# Side-chain swaps in a minibinder against a Synergistaceae protein

The target was a pyridoxamine 5'-phosphate oxidase N-terminal domain-containing protein from Synergistaceae, possibly represented by a single domain.

Target sequence: MASKRQMYDFLSKNPFGFLATVSPEGPRVRPFMFQFEDQGCPLFCLSNDKEVFRQLKEDPRCEVAFCSPDWSVTLRIRGVAEFFPGLEQKSRILEGNETLKDMYKTPDNPLFEVFRLTQWEAFFWDFSGKKDPVEK

Starting 87-residue minibinder: GRELTIKLLGEEFKLDVPAPVFVNENEEKGYSALSVMKETKDKEEVEKVADAFLEKFASHPKLLSKMVMLDEEDGDYTLLMRFIFKN

Here is the predicted structure of the unmutated complex.
């Protein structure tokens, strides 16, 4: 059984992954970046003018996958996208990411959205063939 | 644009492009990885970012592999790059 600390340590070192969403046309997937932990949940951001935002608003069930650079370890996290105003979280994102600061300028940008993955379940997988669930 | 400073392999690299980056140093397995993700509606900006990273890192003597992927969804471009170096 892996710990939440191990999960967030892995995410902090491997923050670029892929987010899968539900759509009327079937599954959709795209690159996505982990921001940080908030209230025990992984937190993400996006612009609300993207198709992925509409997909998550219509059906918030999703899964995100991350992989170590040598492909030896993967982490999968499935959950429910919970959007919220998140001005503090948005401010923290922009203070820590100059590219996102350039894009959004201020935390109250009407395009700027954050969500937590709630009700999440996660596991690690490696070449040992053992699925290692993360305790919540 | 903004100047980006990357600390990798005990060196500093400066690039004149804005992109989120992350460095993953793995002493146990003897490699370091530089990952880059850039989202924009401007395809030319993505190309400039890709060119800047390739110019800086593609001929580095410790480079083991590189990956460049461009994703497009609804006119949004996402560049994902990864460079893996021998420690």
């Amino acid at each position: 059984m892996a710990s939440k600390r191990q999960m967030y340590d892995f995410l902090s070192k491997n923050p670029f992954g892929f987010l899968a969403t539900v759509s009327p046309e079937g599954p959709r997937v795209r690159p996505f970046m982990f921001q940080f932990e908030d209230q025990g949940c992984p937190l993400f951001c996006l612009s609300n003018d993207k198709e992925v935002f509409r997909q998550l608003k219509e059906d918030p069930r999703c899964e995100v996958a991350f992989c170590s650079p040598d492909w030896s370890v993967t982490l999968r996290i499935r959950g429910v996208a919970e959007f919220f105003p998140g001005l503090e979280q948005k401010s923290r994102i922009l203070e820590g990411n100059e590219t996102l600061k350039d894009m959004y300028k201020t935390p109250d940008n009407p395009l700027f959205e954050v969500f937590r993955l709630t009700q999440w379940e996660a596991f690690f997988w490696d070449f040992s063939g053992k699925k290692d669930p993360v305790e919540k | 644009g903004r100047e980006l400073t990357i600390k990798l392999l005990g060196e500093e690299f400066k690039l004149d492009v804005p992109a989120p980056v992350f460095v993953n140093e793995n002493e146990e397995k003897g490699y370091s990885a530089l990952s880059v993700m850039k989202e924009t509606k401007d395809k030319e900006e993505v190309e400039k970012v890709a060119d800047a990273f390739l110019e800086k890192f593609a001929s580095h003597p410790k480079l083991l592999s590189k990956m460049v992927m461009l994703d497009e969804e609804d006119g949004d471009y996402t560049l994902l790059m990864r460079f893996i170096f021998k420690n």

The target's site centred on strands bearing the hydrophobic Phe16, Phe18, Pro31, Phe32 and Met33. Its polar residues included Asn97 and Thr99, along with a charged group formed by Arg28, Arg30, Asp49, Lys50 and Glu51.

Structures and binding outcomes alike were computed, with none measured experimentally. Each mutant of the binder was compared with the reference, the best design up to that point, and its swaps were carried forward only where stated.

## L80Y

The binder's Leu80 lay on a strand against target Phe16 and Phe18. With tyrosine there, predicted binding was weaker. The ring kept both contacts and reached target Pro31, so the cost may have come from placing a hydroxyl in hydrophobic surroundings.

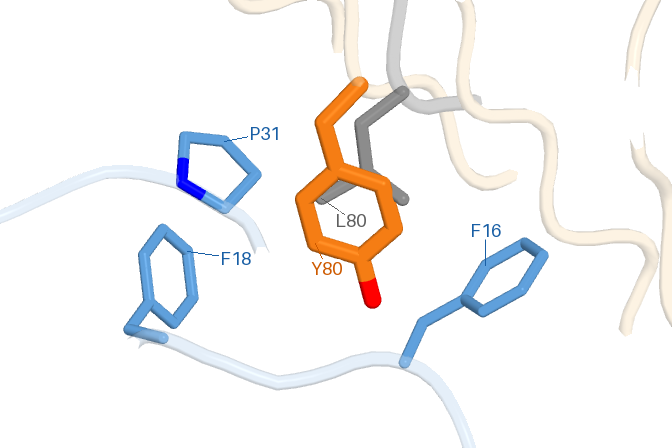
L80Y beside target Phe16, Phe18 and Pro31, with the old side chain gray, the new one orange and target residues blue. Only one of the repeated predictions is pictured each time, with dashes for its possible hydrogen bonds; the text counts only contacts that most of the models share.

## R2D

Arg2, in a binder loop, touched target Glu98 and formed a salt bridge with Asp102. Aspartate weakened predicted binding. It made no lasting target contact, and a new bridge from binder Asp76 to target Lys50 apparently did not compensate for the loss.

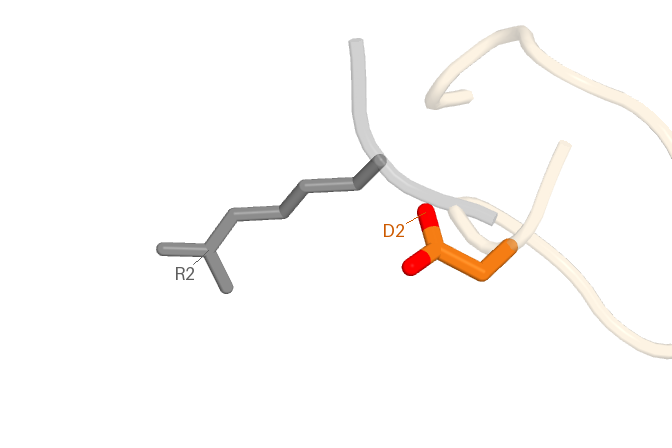
R2D, with the old binder overlaid on the new pose and no target residue near enough to draw.

## S35T

The binder's strand residue Ser35 rested against target Phe16. The threonine mutant was predicted to bind more weakly. Phe16 still touched this position, but exchanged contact with binder Leu80 for Phe22, suggesting that the added methyl disturbed nearby packing.

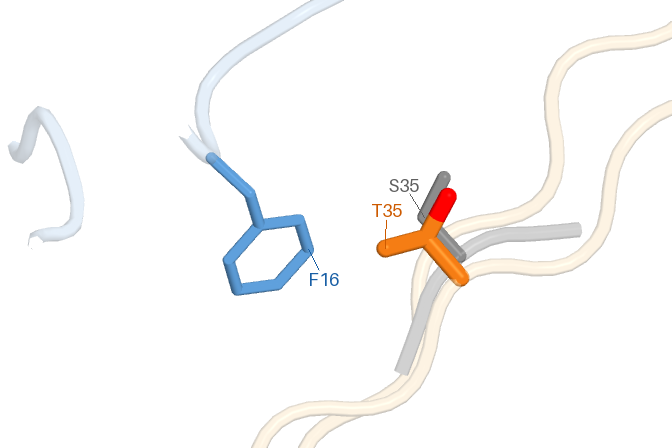
S35T beside target Phe16.

## D76N

Asp76, on a binder strand, touched target Lys50 and lay near the like-charged Asp49. Predicted binding became weaker with asparagine. The amide only grazed both residues, so attraction to the lysine had probably outweighed repulsion from the aspartate.

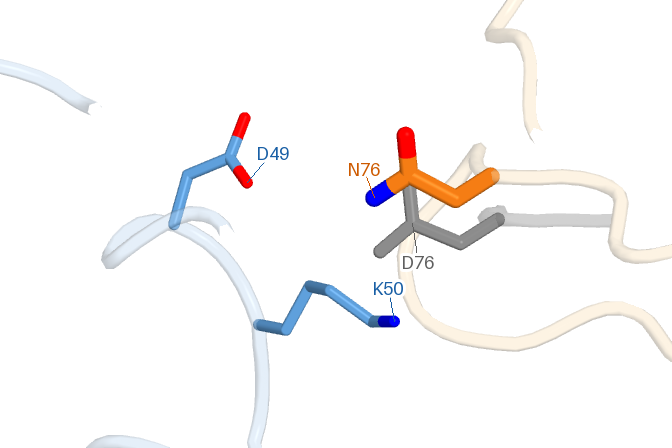
D76N with target Asp49 and Lys50.

## P20N

Pro20 sat on a binder strand against target Thr99. Asparagine gave stronger predicted binding, and this mutant became the reference. Asn20 kept that contact, reached target Phe16 and Met33, and hydrogen-bonded to Asn97. Broader packing, or release from proline's backbone constraint, plausibly explained the gain.

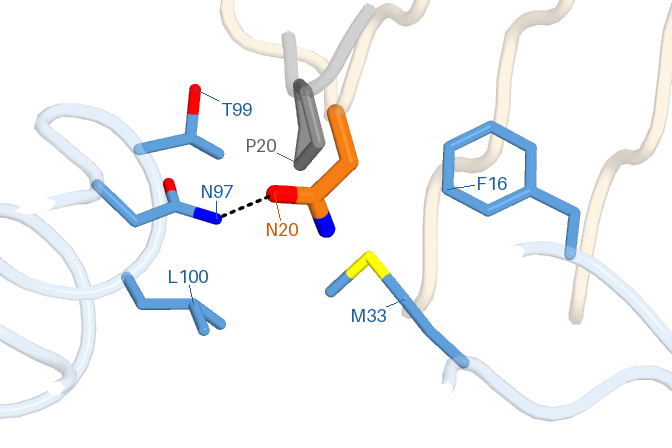
P20N among target Phe16, Met33, Asn97, Thr99 and Leu100.

## P18D

The binder's loop residue Pro18 only brushed target Thr99. Swapping it for aspartate left predicted binding essentially unchanged. Asp18 hydrogen-bonded to Thr99 but approached the target's negative Asp102, and the two effects may have cancelled.

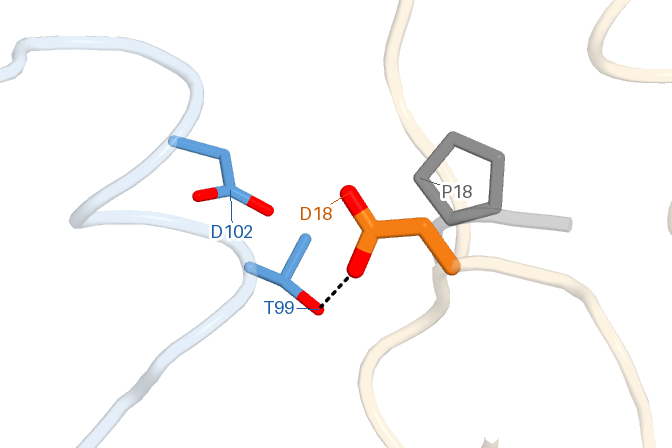
P18D with target Thr99 and Asp102.

## L80F

In this reference, binder Leu80 touched target Phe16, Phe18 and Pro31. Phenylalanine made little difference to predicted binding. It met the same residues, which suggested that tyrosine's earlier penalty arose from the hydroxyl rather than the ring.

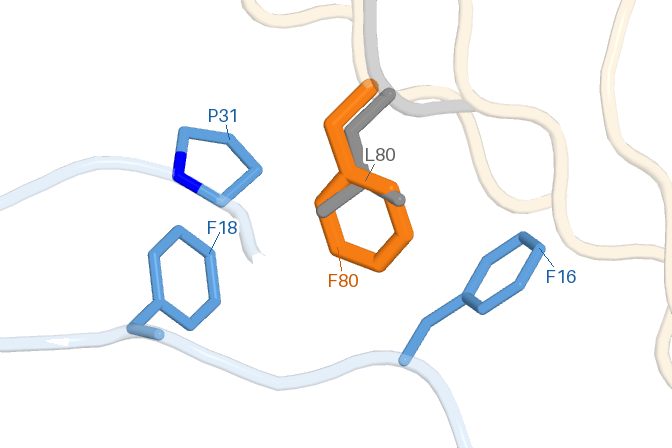
L80F against target Phe16, Phe18 and Pro31.

## N20D, Y31D and E73A

Three binder strand residues changed together. Asn20 had contacted target Phe16, Met33, Asn97 and Thr99, while Tyr31 had covered target Pro69 and Asp70. Glu73 had formed salt bridges with target Arg28 and Arg30 and a hydrogen bond with Gln55.

Predicted binding was far weaker. The binder shifted, leaving Asp20 against target Met103 and the other two positions without stable partners. Losing several anchors probably mattered, although no swap could be blamed individually.

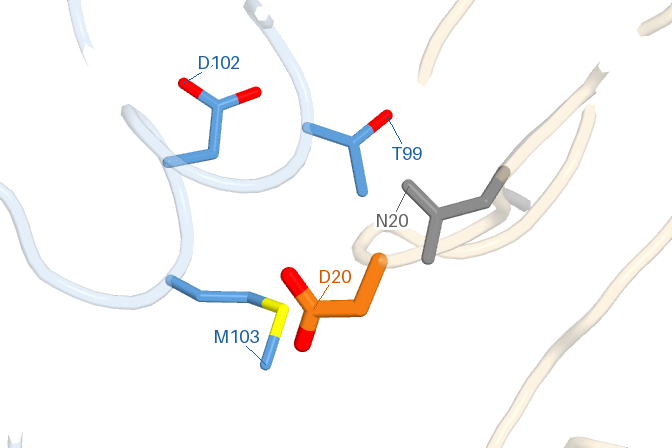
N20D near target Thr99, Asp102 and Met103, with the old binder overlaid on the new pose.

## S35L, M37W and M69D

On the binder's strands, Ser35 met target Phe16, Met37 met target Phe16, Pro31 and Phe32, and Met69 met target Phe18 and Pro31. This mutant showed much weaker predicted binding. Leu35 and Trp37 kept their partners, the latter adding target Met33, but Asp69 scarcely reached the surface. The binder moved, losing hydrogen bonds from Ala19 to target Thr99 and from Asn20 to target Asn97. Crowding, a charge beside hydrophobic residues, or both could have been responsible.

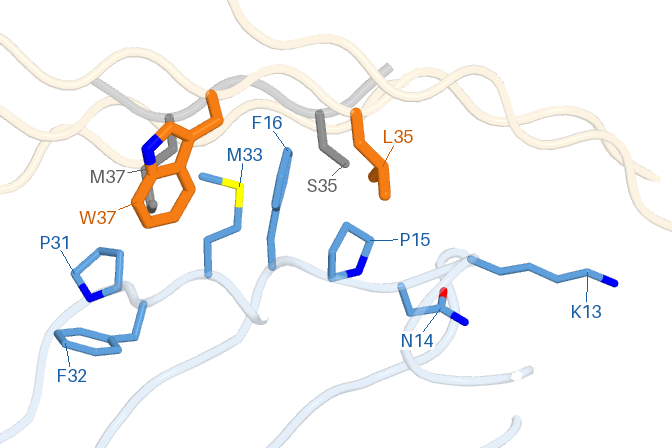
M37W and S35L with target residues including Phe16, Pro31, Phe32 and Met33.

## A19T

Ala19, in a binder loop, made a backbone hydrogen bond to target Thr99. Threonine weakened predicted binding. That bond survived, while binder Lys41 lost contact with target Asp49 and binder Asp74 lost its bridge to target Arg28. The local contacts offered no explanation.

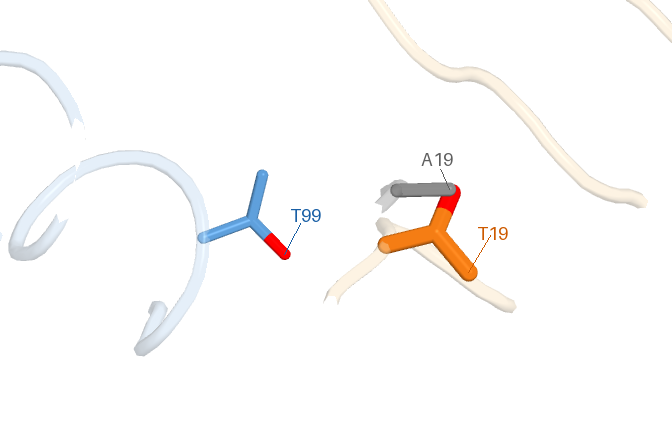
A19T beside target Thr99.

## R2E

By this stage, binder Arg2 only skimmed target Asp102. Predicted binding held steady with glutamate. The new residue found no consistent partner, but this reference had no salt bridge there to lose, which may explain the contrast with R2D.

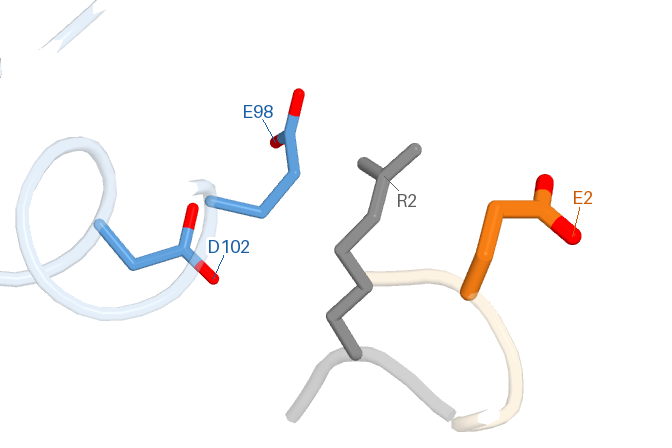
R2E with target Glu98 and Asp102.

## S32T

The binder's strand residue Ser32 had no persistent target contact. The threonine mutant was predicted to bind about equally well. It also stayed off the target, presumably leaving this conservative swap little to influence.

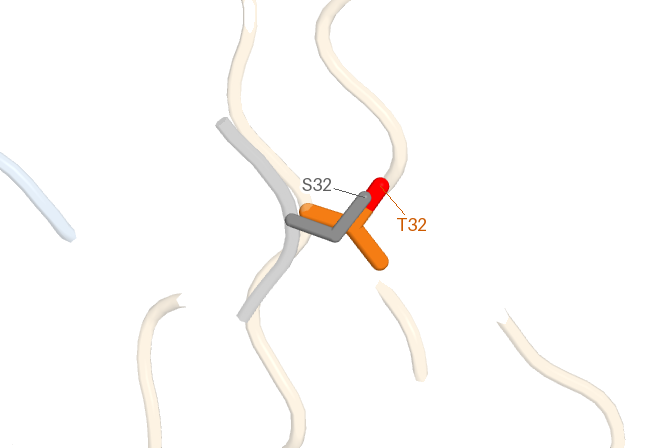
S32T, with no target residue close enough to draw.

## V36K

Val36, on the same binder strand, made only glancing contact with target Phe16. Lysine made predicted binding far weaker. It hydrogen-bonded to target Thr99, but binder Ala19 lost its bond to that residue, and Asn20 lost its links to target Met33 and Asn97. The long, charged side chain seemed to displace more useful interactions than it supplied.

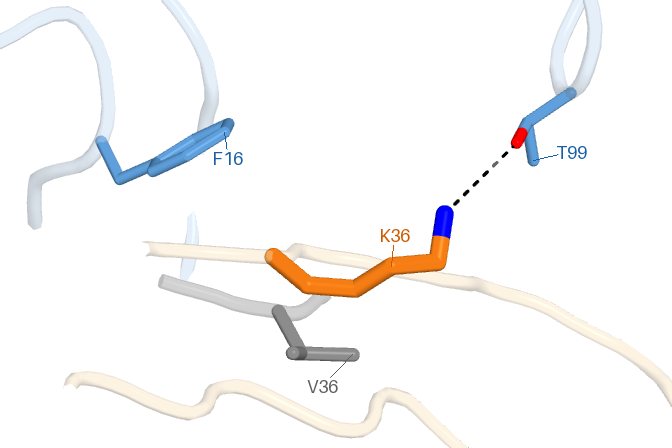
V36K with target Phe16 and Thr99.

## F22N, M69L and D74G

On the binder's strands, Phe22 touched target Lys13, Pro15 and Phe16, and Met69 touched target Phe18 and Pro31. Its loop residue Asp74 bridged to target Arg28 but lay against the like-charged Glu51.

Predicted binding was stronger, and all three swaps entered the reference. In a shifted pose, Asn22 met target Phe16, Met33 and Thr99 and took over the hydrogen bond to Asn97. Leu69 retained target Phe18, while Gly74 hardly touched Glu51. The new packing or reduced repulsion may have helped, but the contributions were not separated.

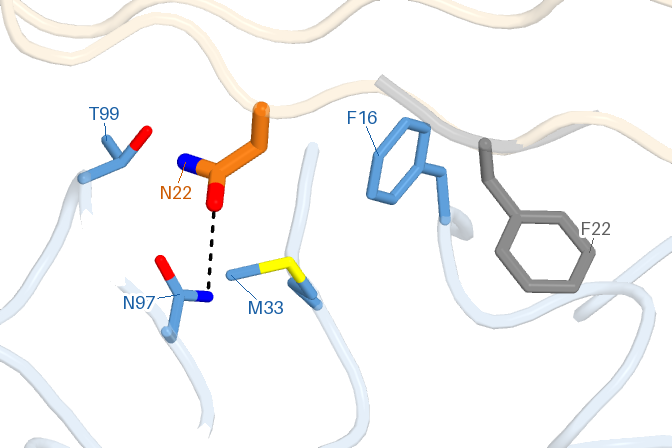
F22N among target Phe16, Met33, Asn97 and Thr99, with the old binder overlaid on the new pose.

## V46A

Val46 lay in a binder helix without any regular target contact. Alanine strengthened predicted binding and was retained in the reference. It made no steady contact either, yet binder Ala19 regained its bond to target Thr99, and Asn20 replaced Asn22 against target Met33. The effect was presumably indirect, and the contacts did not reveal its cause.

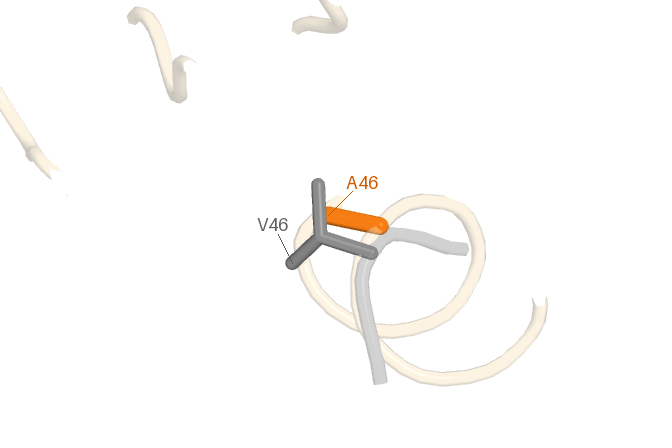
V46A, with no target residue within drawing range.

## M37F, E39Q and E73F

Among the binder's strand residues, Met37 lay against target Phe16, Pro31 and Phe32, Glu39 paired with target Lys50, and Glu73 paired with target Arg28 and Arg30. Predicted binding became much weaker. No reliable pose emerged, so new contacts could not be assigned. Removing two salt-bridging acids while placing a rigid ring in the centre was a plausible combined cause.

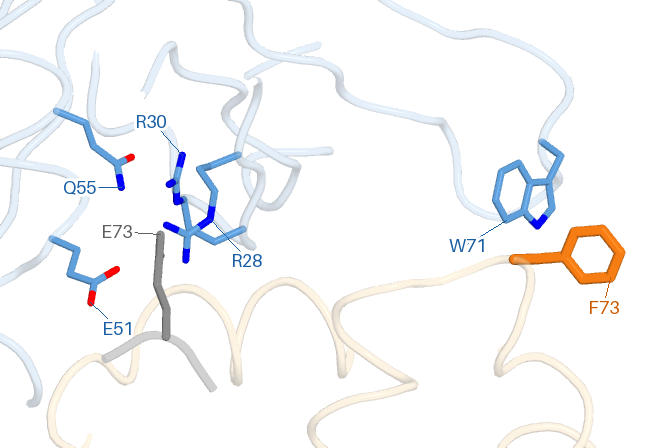
E73F overlaid on the earlier design's pose, near target Arg28, Arg30, Glu51, Gln55 and Trp71.

## N20V

Binder Asn20 touched target Phe16, Met33 and Thr99 and hydrogen-bonded to Asn97. With valine, predicted binding was about the same. Valine contacted all four without the hydrogen bond, implying that filling this space, or simply replacing proline, mattered more than the amide.

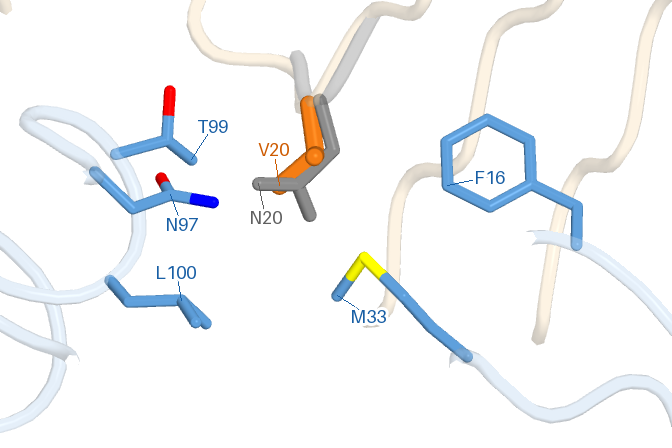
N20V among target Phe16, Met33, Asn97, Thr99 and Leu100.

## The resulting design and the target's preferences

The best design carried P20N, F22N, V46A, M69L and D74G, and its predicted binding was far stronger than that of the starting design.

Final sequence: GRELTIKLLGEEFKLDVPANVNVNENEEKGYSALSVMKETKDKEEAEKVADAFLEKFASHPKLLSKMVLLDEEGGDYTLLMRFIFKN

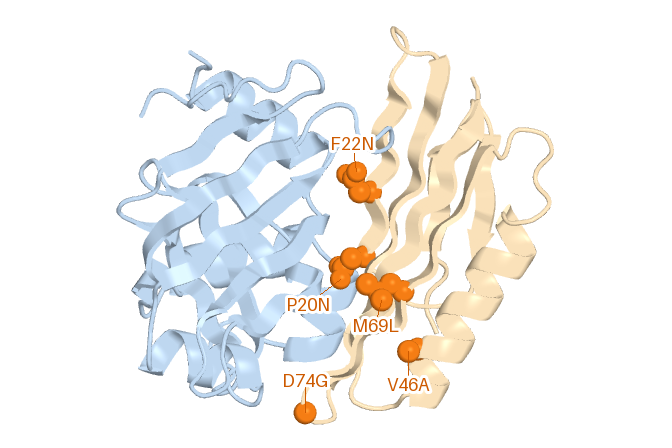
The final complex, with the target pale blue, the binder pale orange and side chains that differ from the start as orange spheres.

The predictions favored binder strands that covered the target's hydrophobic centre with modest side chains, namely Ser35, Met37, Leu69, Thr78 and Leu80, with phenylalanine tolerated at 80. Asparagine or valine suited binder position 20, beside the backbone bond from Ala19 to target Thr99. Ala46 was favored away from the interface, whereas Asn22, Leu69 and Gly74 were supported only as a set.

Around this centre, the favored design paired opposite charges: binder Glu73 with target Arg28 and Arg30, Glu39 and Asp76 with target Lys50, Lys41 with target Asp49, and Lys29 with target Asp70. Binder Tyr31 covered target Pro69. Of these positions, only 76 was tested alone, and aspartate was preferred to asparagine.

In the binder, the predictions disfavored proline at 20, tyrosine at 80, threonine at 19 or 35, lysine at 36, and aspartate at 2 where it cost a salt bridge. They also argued strongly against combined swaps that brought bulk and charge into the centre or stripped away the acids facing the target's basic residues.